# Shaping a nanobody against a C_GCAxxG_C_C family protein

A tryptophan in a loop, flanked by helices bearing both charged and nonpolar side chains, marks this site on a C_GCAxxG_C_C family protein from Bacillota. All structures and binding effects here are computed, and none has been tested experimentally.

Target: MDKQRLIEDVRKKAEGYFQRGEFFCSEAVVHTINELLGWPYPAEIVRMASGFPIGVGKSGCLCGAVSGGVMALGMVYGRVHGEPMKEKMFPVAAALHDHIKELYKSTCCRVLVKDYEFASPERKAHCVRITGEVAAFIAQKLLEDEEIANKIKTLEEVASCKE

Starting nanobody: QLQLVESGGGLVQAGGSMRLSCAASGTNNQYRMGWHRQAPGKQRELVARILLLSPTYDDSVKGRFTISRDNTKNTVYLQMNSLKVEDTAVYYCAAVRYPSGGSLDDIELYWGQGTQVTVSS

Predicted complex (target, then binder):
């Protein structure tokens, strides 16, 4: 399994969704990570991410790429009713947040886009890059997790292993 | 329940081309999709599959076959060029999904009915 190729495919596909106007940042991340994981959830789950773009519905708060990224991490590290919180949930969510903050000095949408005109091509290109970086970071963290990497590898082999 | 319907098979002369299609219906789920084939007296084998942006091909078909997916039609295609008699087989569409919370035994794997491809010399 070529992990670096998968990470770059995730980056490009998430960026593509946003670039082509098919999804905003949060939706693109959720949809692309769902595909990487073998579609554990119906594609319609992306609708739960539709309120996060532009810092929570244009409020300029938390970056929608980061919000969508945290939702995507929940596909693996989240819980259902009756389960305890998984130990990795908070550390991996914080790692995503901190990675974006290190690269861009903030995760606040208002700060991230302060030097760009709203709706300008330059602002869109900037947010597309952030979306790709979030998606790639999540793919890297998931593939570093041996249990998850093994599940992804098993999906690649399942039809070949049965006679 | 998911149904996979292959189309486009038939008889073709060596050196010719053919395009297979597989449409998924009866589900709101998404699947990884691919093509397999089974020649007479042989095991079913992978021909091509695509994950995200990266196709994987069996060595025997590299450079001759192209897999693609239409994101809007829940449909996967196999373009087969420079066909050889050795490509004669029943071609099956496969769809694979890993439901949340499942074990390895919970992997969903579905096969189409198959479409015959016959390459004559």
């Amino acid at each position: 399994m070529d992990k670096q190729r998968l990470i770059e495919d995730v980056r490009k596909k998430a960026e593509g969704y946003f670039q082509r106007g098919e999804f905003f940042c949060s939706e693109a991340v959720v949809h692309t990570i769902n595909e990487l994981l073998g579609w554990p959830y119906p594609a319609e789950i992306v609708r739960m991410a539709s309120g996060f773009p532009i810092g929570v519905g244009k409020s300029g708060c938390l970056c929608g790429a980061v919000s969508g990224g945290v939702m995507a991490l929940g596909m693996v590290y989240g819980r259902v009713h009756g389960e305890p919180m998984k130990e990795k949930m908070f550390p991996v969510a914080a790692a995503l947040h901190d990675h974006i903050k290190e690269l861009y000095k903030s995760t606040c949408c208002r700060v991230l886009v302060k030097d760009y005109e709203f709706a300008s091509p330059e602002r869109k290109a900037h947010c597309v890059r952030i979306t790709g970086e979030v998606a790639a970071f999540i793919a890297q963290k998931l593939l570093e997790d041996e249990e998850i990497a093994n599940k992804i590898k098993t999906l690649e082999e399942v039809a070949s292993c049965k006679e | 329940q998911l149904q996979l319907v292959e189309s486009g098979g038939g008889l073709v002369q060596a050196g010719g081309s053919m395009r297979l299609s597989c449409a998924a219906s009866g589900t709101n789920n998404q699947y990884r999709m691919g093509w397999h084939r089974q020649a007479p007296g042989k095991q079913r084998e992978l021909v091509a599959r695509i994950l995200l942006l990266s196709p994987t091909y069996d060595d025997s078909v590299k450079g001759r076959f192209t897999i693609s997916r239409d994101n809007t039609k829940n449909t996967v295609y196999l373009q087969m060029n420079s066909l050889k008699v050795e490509d004669t087989a029943v071609y099956y569409c496969a769809a694979v999904r890993y439901p949340s919370g499942g074990s390895l035994d919970d992997i969903e794997l579905y096969w189409g009915q198959g479409t015959q491809v016959t390459v004559s010399s």

Numbering is sequential along each chain, without an antibody scheme. The binder's loops, CDR1 to CDR3, face the target's Trp39 loop and nearby helices. Every replacement is in the binder, and each variant is built from and compared with the running best.

## CDR3 and CDR2 across the site

Q: In CDR3, Tyr98 touches target Gly38, Lys151 and Leu155, and Ser100 touches target Pro40 and Tyr41. Would you expect Tyr98Met with Ser100Gly to help engagement?

A: Yes, it is predicted to help, and this becomes the running best. Met98 keeps the same partners, while Gly100 gives up packing but retains a backbone hydrogen bond to target Pro40. Added flexibility may let the loop settle, though neither replacement can be credited alone.

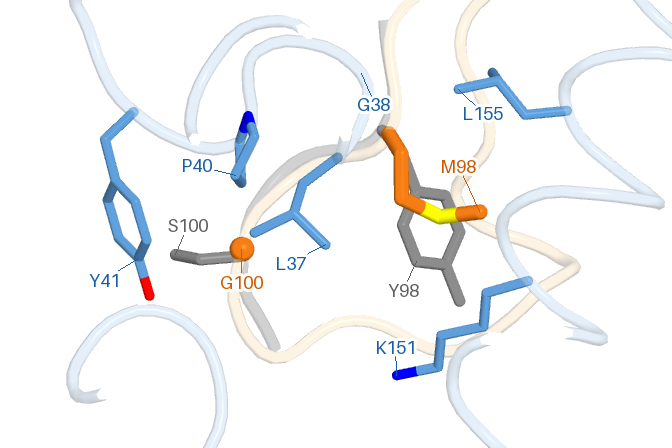
Tyr98Met and Ser100Gly, old side chains gray and new ones orange, with target Gly38, Pro40 and Leu155 in blue. The close-ups each come from a single predicted structure, whose polar contacts are dashed; the description keeps to bonds found in a majority of the models.

Q: CDR2's Leu52 lies against target Asp9, Val10, Lys13 and Glu35. Pro99 grazes target Pro40, to which Gly100 bonds. Which direction does binding move with Leu52Phe, Pro99Ala and Gly100Ala?

A: Sharply downward, in the model. Phe52 also reaches target Leu6 and Leu36, and Ala99 stays marginal, but positions 52 and 100 lose their backbone hydrogen bonds. Extra bulk may displace both loops.

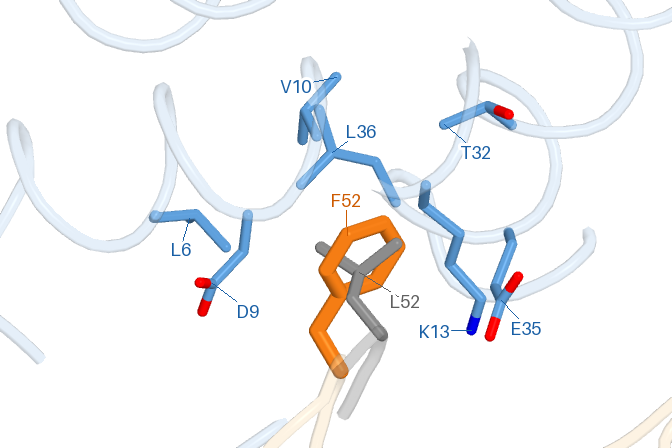
Leu52Phe among target Leu6, Val10, Lys13 and Glu35.

Q: CDR1's Tyr31 brushes target Trp39, CDR3's Val96 meets target Leu155, Val158 and Ala159, and Met98 lies along target Lys151 and Leu155. If you tried Tyr31Ala, Val96Ile and Met98Asp, what would you anticipate?

A: A predicted decline. Ala31 and Ile96 keep the same neighbours, but Asp98 leaves target Lys151, and binder Arg97 loses its hydrogen bonds. Short, charged aspartate probably covers this largely nonpolar patch less well.

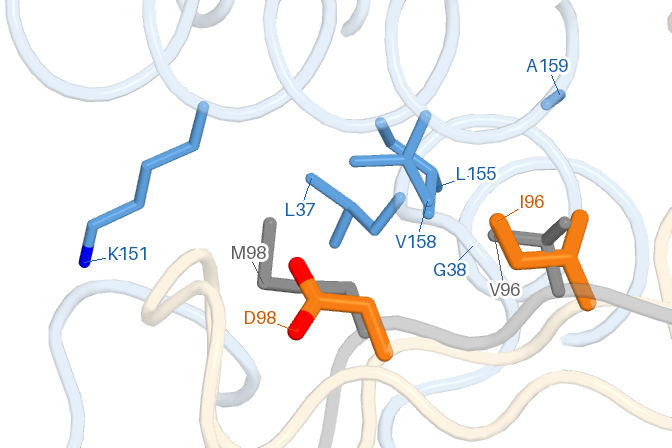
Met98Asp and Val96Ile beside target Lys151, Leu155 and Val158.

Q: CDR1's Asn29 skims target Pro42, CDR2's Ser54 touches target Arg5 and hydrogen-bonds to Asp9, and CDR3's Leu109 meets target Val158. I plan to introduce Asn29Phe, Ser54Asp and Leu109Asp. What happens to binding?

A: Predicted binding decreases greatly. No reliable bound arrangement emerges, so contacts cannot explain why. Plausibly, Asp54 repels target Asp9, or Asp109 suits its nonpolar neighbour poorly.

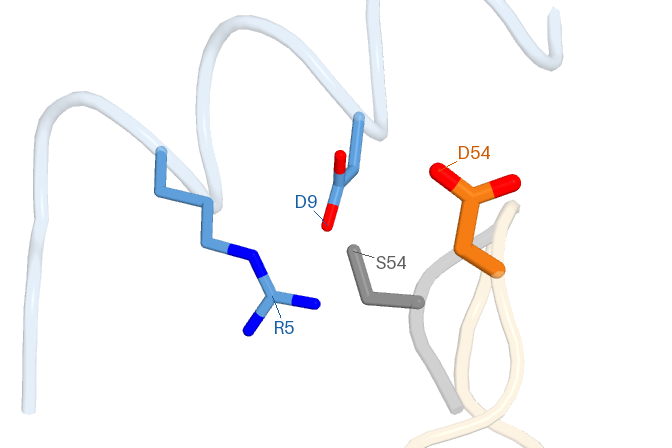
Ser54Asp near target Arg5 and Asp9.

Q: CDR2's Leu53 rests on target Asp9, Lys12 and Lys13, and CDR3's Ile107 on target Thr154, Leu155 and Val158. How does Leu53Lys with Ile107Trp look?

A: Very poor: modelled binding deteriorates steeply, and the binder cannot be placed with confidence. Lysine may repel the target lysines, while tryptophan may crowd the helix.

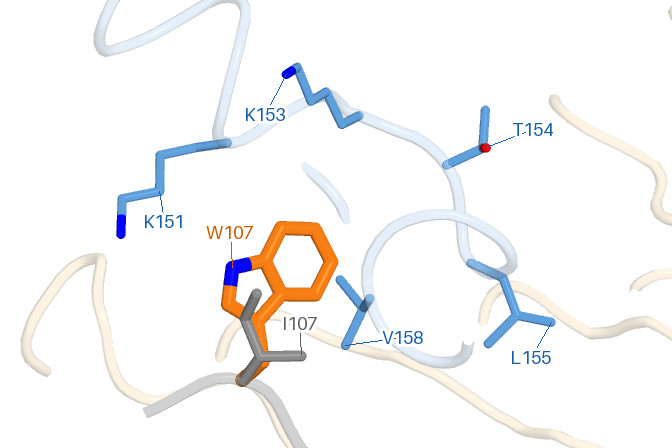
Ile107Trp with target Thr154, Leu155 and Val158.

## The Trp39 loop and its flanking helices

Q: CDR1's Arg32 bonds to target Leu36's backbone, touches target Leu155 and forms a salt bridge with target Glu156. Ile107 sits on target Thr154, Leu155 and Val158. Does the Arg32Trp, Ile107Val variant hold on as well as before?

A: Yes, it is predicted to hold even better, and it becomes the running best. Trp32 bonds to target Glu35's backbone and covers target Gly38, Leu155 and Glu156, while Val107 keeps target Leu155 and Val158. A broad ring with a hydrogen-bond donor may outweigh the lost charge pairing, although valine could contribute.

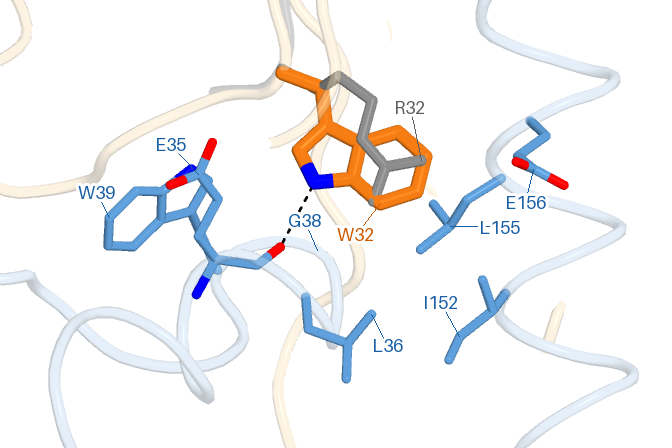
Arg32Trp between target Glu35, Gly38, Leu155 and Glu156.

Q: Tyr31 grazes target Trp39, while CDR3's Arg97 leans on it and bonds to the target backbone there and at Pro40. Val107 meets target Leu155 and Val158. Would you expect Tyr31Leu, Arg97Leu and Val107Ile to help?

A: No, they are expected to hinder engagement severely. Leu31 stays peripheral, Leu97 finds no lasting partner, and Ile107 keeps only target Leu155. Leucine's inability to supply arginine's hydrogen bonds is a likely cause.

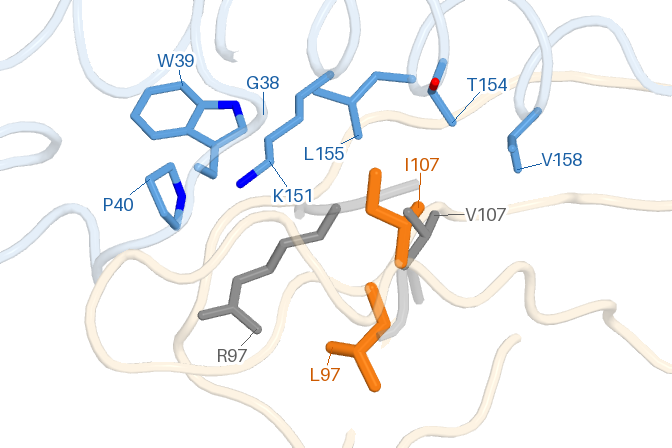
Val107Ile and Arg97Leu with target Trp39, Pro40 and Leu155.

Q: Trp32 spans target Glu35, Gly38, Leu155 and Glu156, and Leu53 touches target Asp9, Lys12 and Lys13. Which way does binding move with Trp32Ile and Leu53Tyr?

A: Far downward, by prediction. Ile32 touches only target Trp39, whereas Tyr53 keeps its neighbours and adds a backbone bond to target Asp9. Losing tryptophan's reach and donor seems the likelier cost.

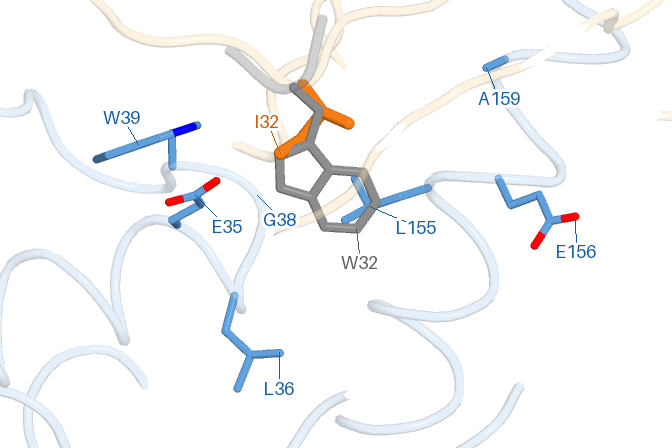
Trp32Ile near target Glu35, Trp39 and Leu155.

Q: Trp32 bonds to the target backbone at Glu35, and Gly100 does so at Pro40. What would you anticipate from Trp32Tyr with Gly100Glu?

A: A large computed decline. Tyr32 keeps its bond but leaves target Gly38 and Glu156. Glu100, like alanine earlier, trades its backbone bond for packing against target Pro40 and Tyr41. Either the smaller ring or a shifted CDR3 could be responsible.

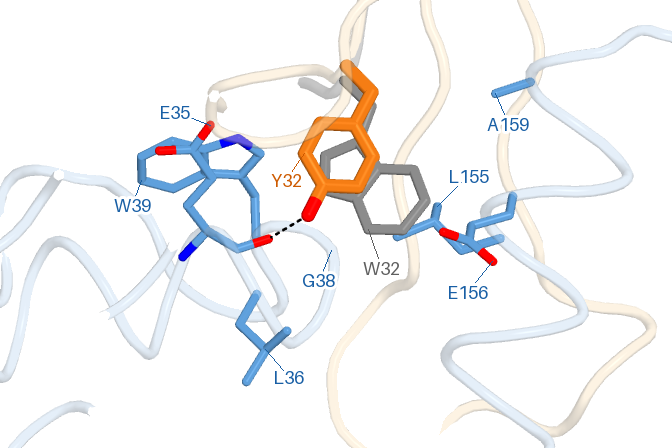
Trp32Tyr beside target Glu35, Gly38 and Glu156.

Q: CDR1's Gln30 rests against target Trp39 and Ala43, and Tyr31 just reaches that tryptophan. If I introduce Gln30Tyr and Tyr31Ile, what happens?

A: Modelled binding decreases sharply. Tyr30 adds target His31 and Ile31 stays marginal, but binder Arg97 loses its hold on target Trp39. The new ring may compete for space there.

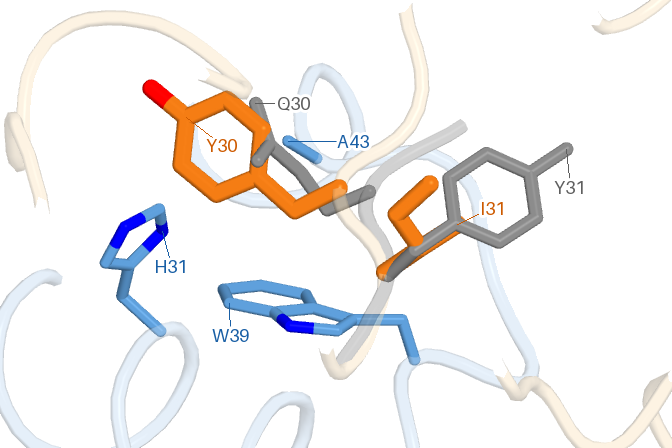
Gln30Tyr and Tyr31Ile with target His31, Trp39 and Ala43.

Q: Leu52 nestles among target Asp9, Val10, Lys13 and Glu35, and CDR3's Leu104 touches target Lys151 and Thr154. How does Leu52Asn with Leu104Glu look?

A: Very poor: predicted binding falls steeply, leaving no dependable complex to inspect. Both replacements put polar groups where leucine packed, which probably sacrifices favorable nonpolar burial.

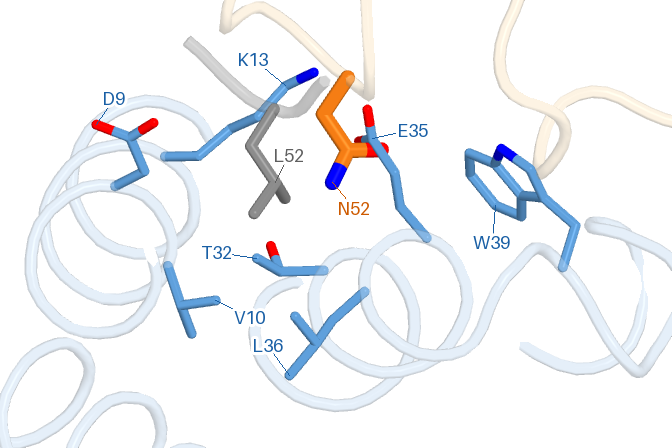
Leu52Asn, overlaid on the earlier design's pose, among target Val10, Lys13 and Glu35.

Q: Gln30 contacts target Trp39 and Ala43, and Arg97 bonds to target Trp39 and Pro40. Does the Gln30Val, Arg97Asn variant still hold on as well?

A: No, it is predicted to hold far less well. Val30 makes a backbone bond to target Trp39, but Asn97 disengages and binder Trp32 loses contacts too. Asparagine is probably too short to stand in for arginine.

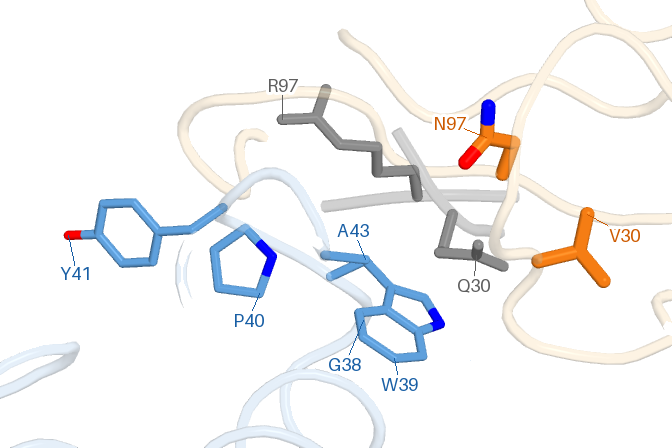
Arg97Asn and Gln30Val around target Trp39, Pro40 and Ala43.

## CDR2 and its surroundings

Q: In CDR2, Leu51 touches target Leu6 and Pro55 has no regular partner. Pro99 brushes target Pro40. Would you expect Leu51Ile, Pro55Thr and Pro99Thr to help?

A: Yes, the model favors them, and this becomes the running best. Ile51 makes only glancing contact and neither threonine engages steadily, so their own contacts do not explain the gain. Removing prolines may let the loops readjust: binder Leu52 now reaches target Leu36, despite losing backbone bonds, and Met98 reaches target Pro40.

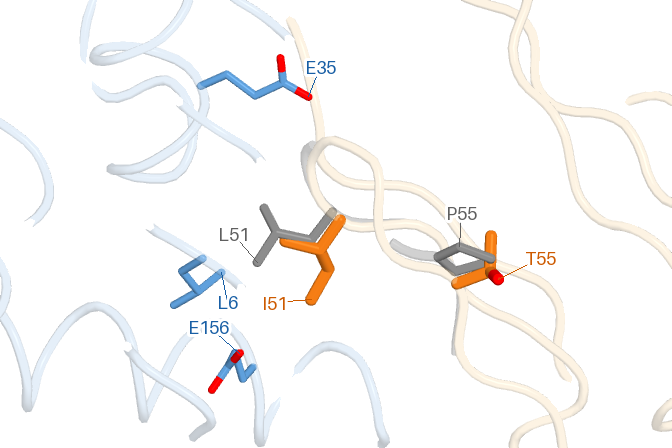
Leu51Ile and Pro55Thr with target Leu6, Glu35 and Glu156.

Q: Gln30 touches target Trp39, and Leu52 meets target Asp9, Val10, Glu35 and Leu36. Which direction does binding move with Gln30Arg and Leu52Phe?

A: Downward, in the prediction. Arg30 adds target Ala43 and Phe52 adds target Leu6 and Lys13, while binder Leu53 loses that lysine. The contacts offer no clear explanation, though crowding is possible.

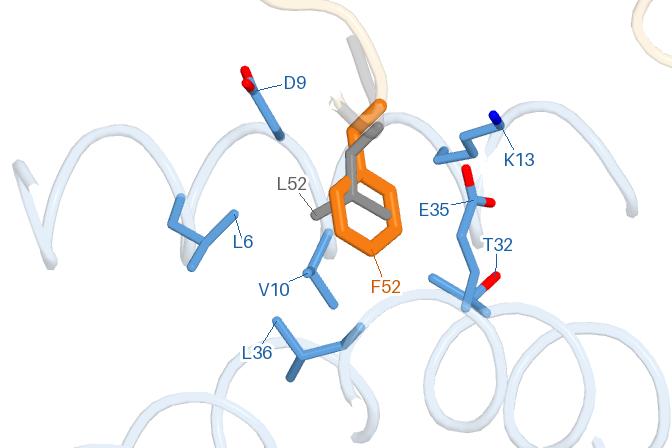
Leu52Phe against target Leu6, Lys13 and Leu36.

Q: Trp32 contacts target Glu35, Gly38, Leu155 and Glu156, CDR2's Arg49 bonds to target Glu156 and Ser160, and Val107 meets target Thr154, Leu155 and Val158. What would you anticipate from Trp32Tyr, Arg49Ile and Val107Trp?

A: A predicted decline. Tyr32 gains bonds to the target backbone but leaves target Glu156, Ile49 touches only target Ala159, and Trp107 leaves target Thr154. A looser fit along the target's C-terminal helix may outweigh the gains.

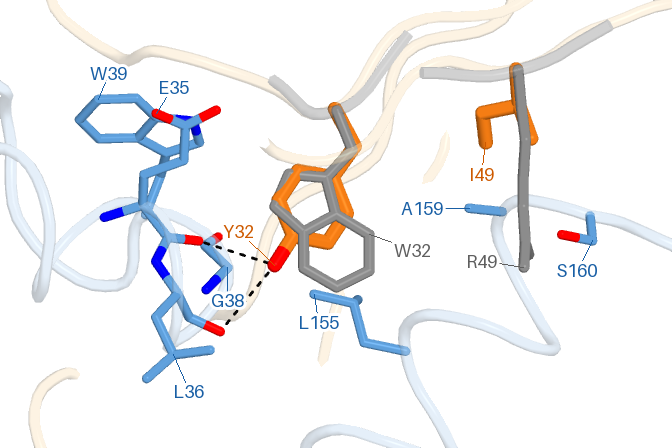
Trp32Tyr and Arg49Ile with target Glu35, Gly38, Ala159 and Ser160.

## The whole interface

The overall best carries Arg32Trp, Leu51Ile, Pro55Thr, Tyr98Met, Pro99Thr, Ser100Gly and Ile107Val. It is predicted to bind far better than the starting nanobody, with a confidently modelled interface.

Final nanobody: QLQLVESGGGLVQAGGSMRLSCAASGTNNQYWMGWHRQAPGKQRELVARIILLSTTYDDSVKGRFTISRDNTKNTVYLQMNSLKVEDTAVYYCAAVRMTGGGSLDDVELYWGQGTQVTVSS

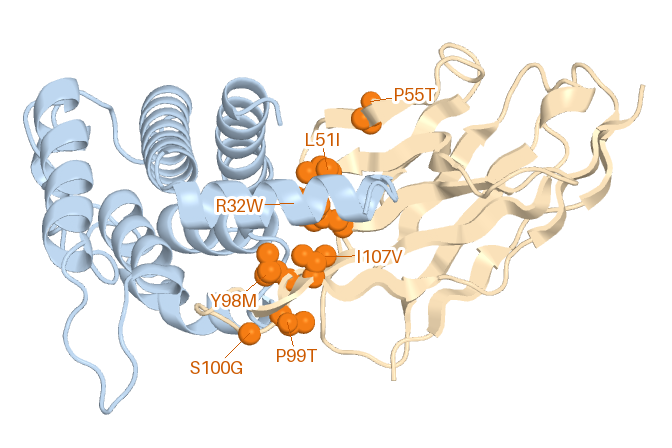
The final complex, target pale blue and binder pale orange, with changed side chains as orange spheres.

Because replacements come in groups, individual preferences remain inferences. Around the target's Trp39 loop, the predictions favor hydrogen bonds to the target backbone, supplied by the broad ring of binder Trp32 and the long reach of Arg97. They also favor glutamine at binder position 30, flexible nonpolar methionine at 98 and glycine at 100.

Against the target's N-terminal helix, they favor binder leucines at 52 and 53 and a small, neutral hydroxyl at 54. Along its C-terminal helix, they favor aliphatic binder residues at 96, 104, 107 and 109, with Arg49 providing hydrogen bonds. They disfavor variants that put charges at these nonpolar positions, an acid beside target Asp9, bulky rings at 52 or 107, or shorter side chains in place of Trp32 and Arg97.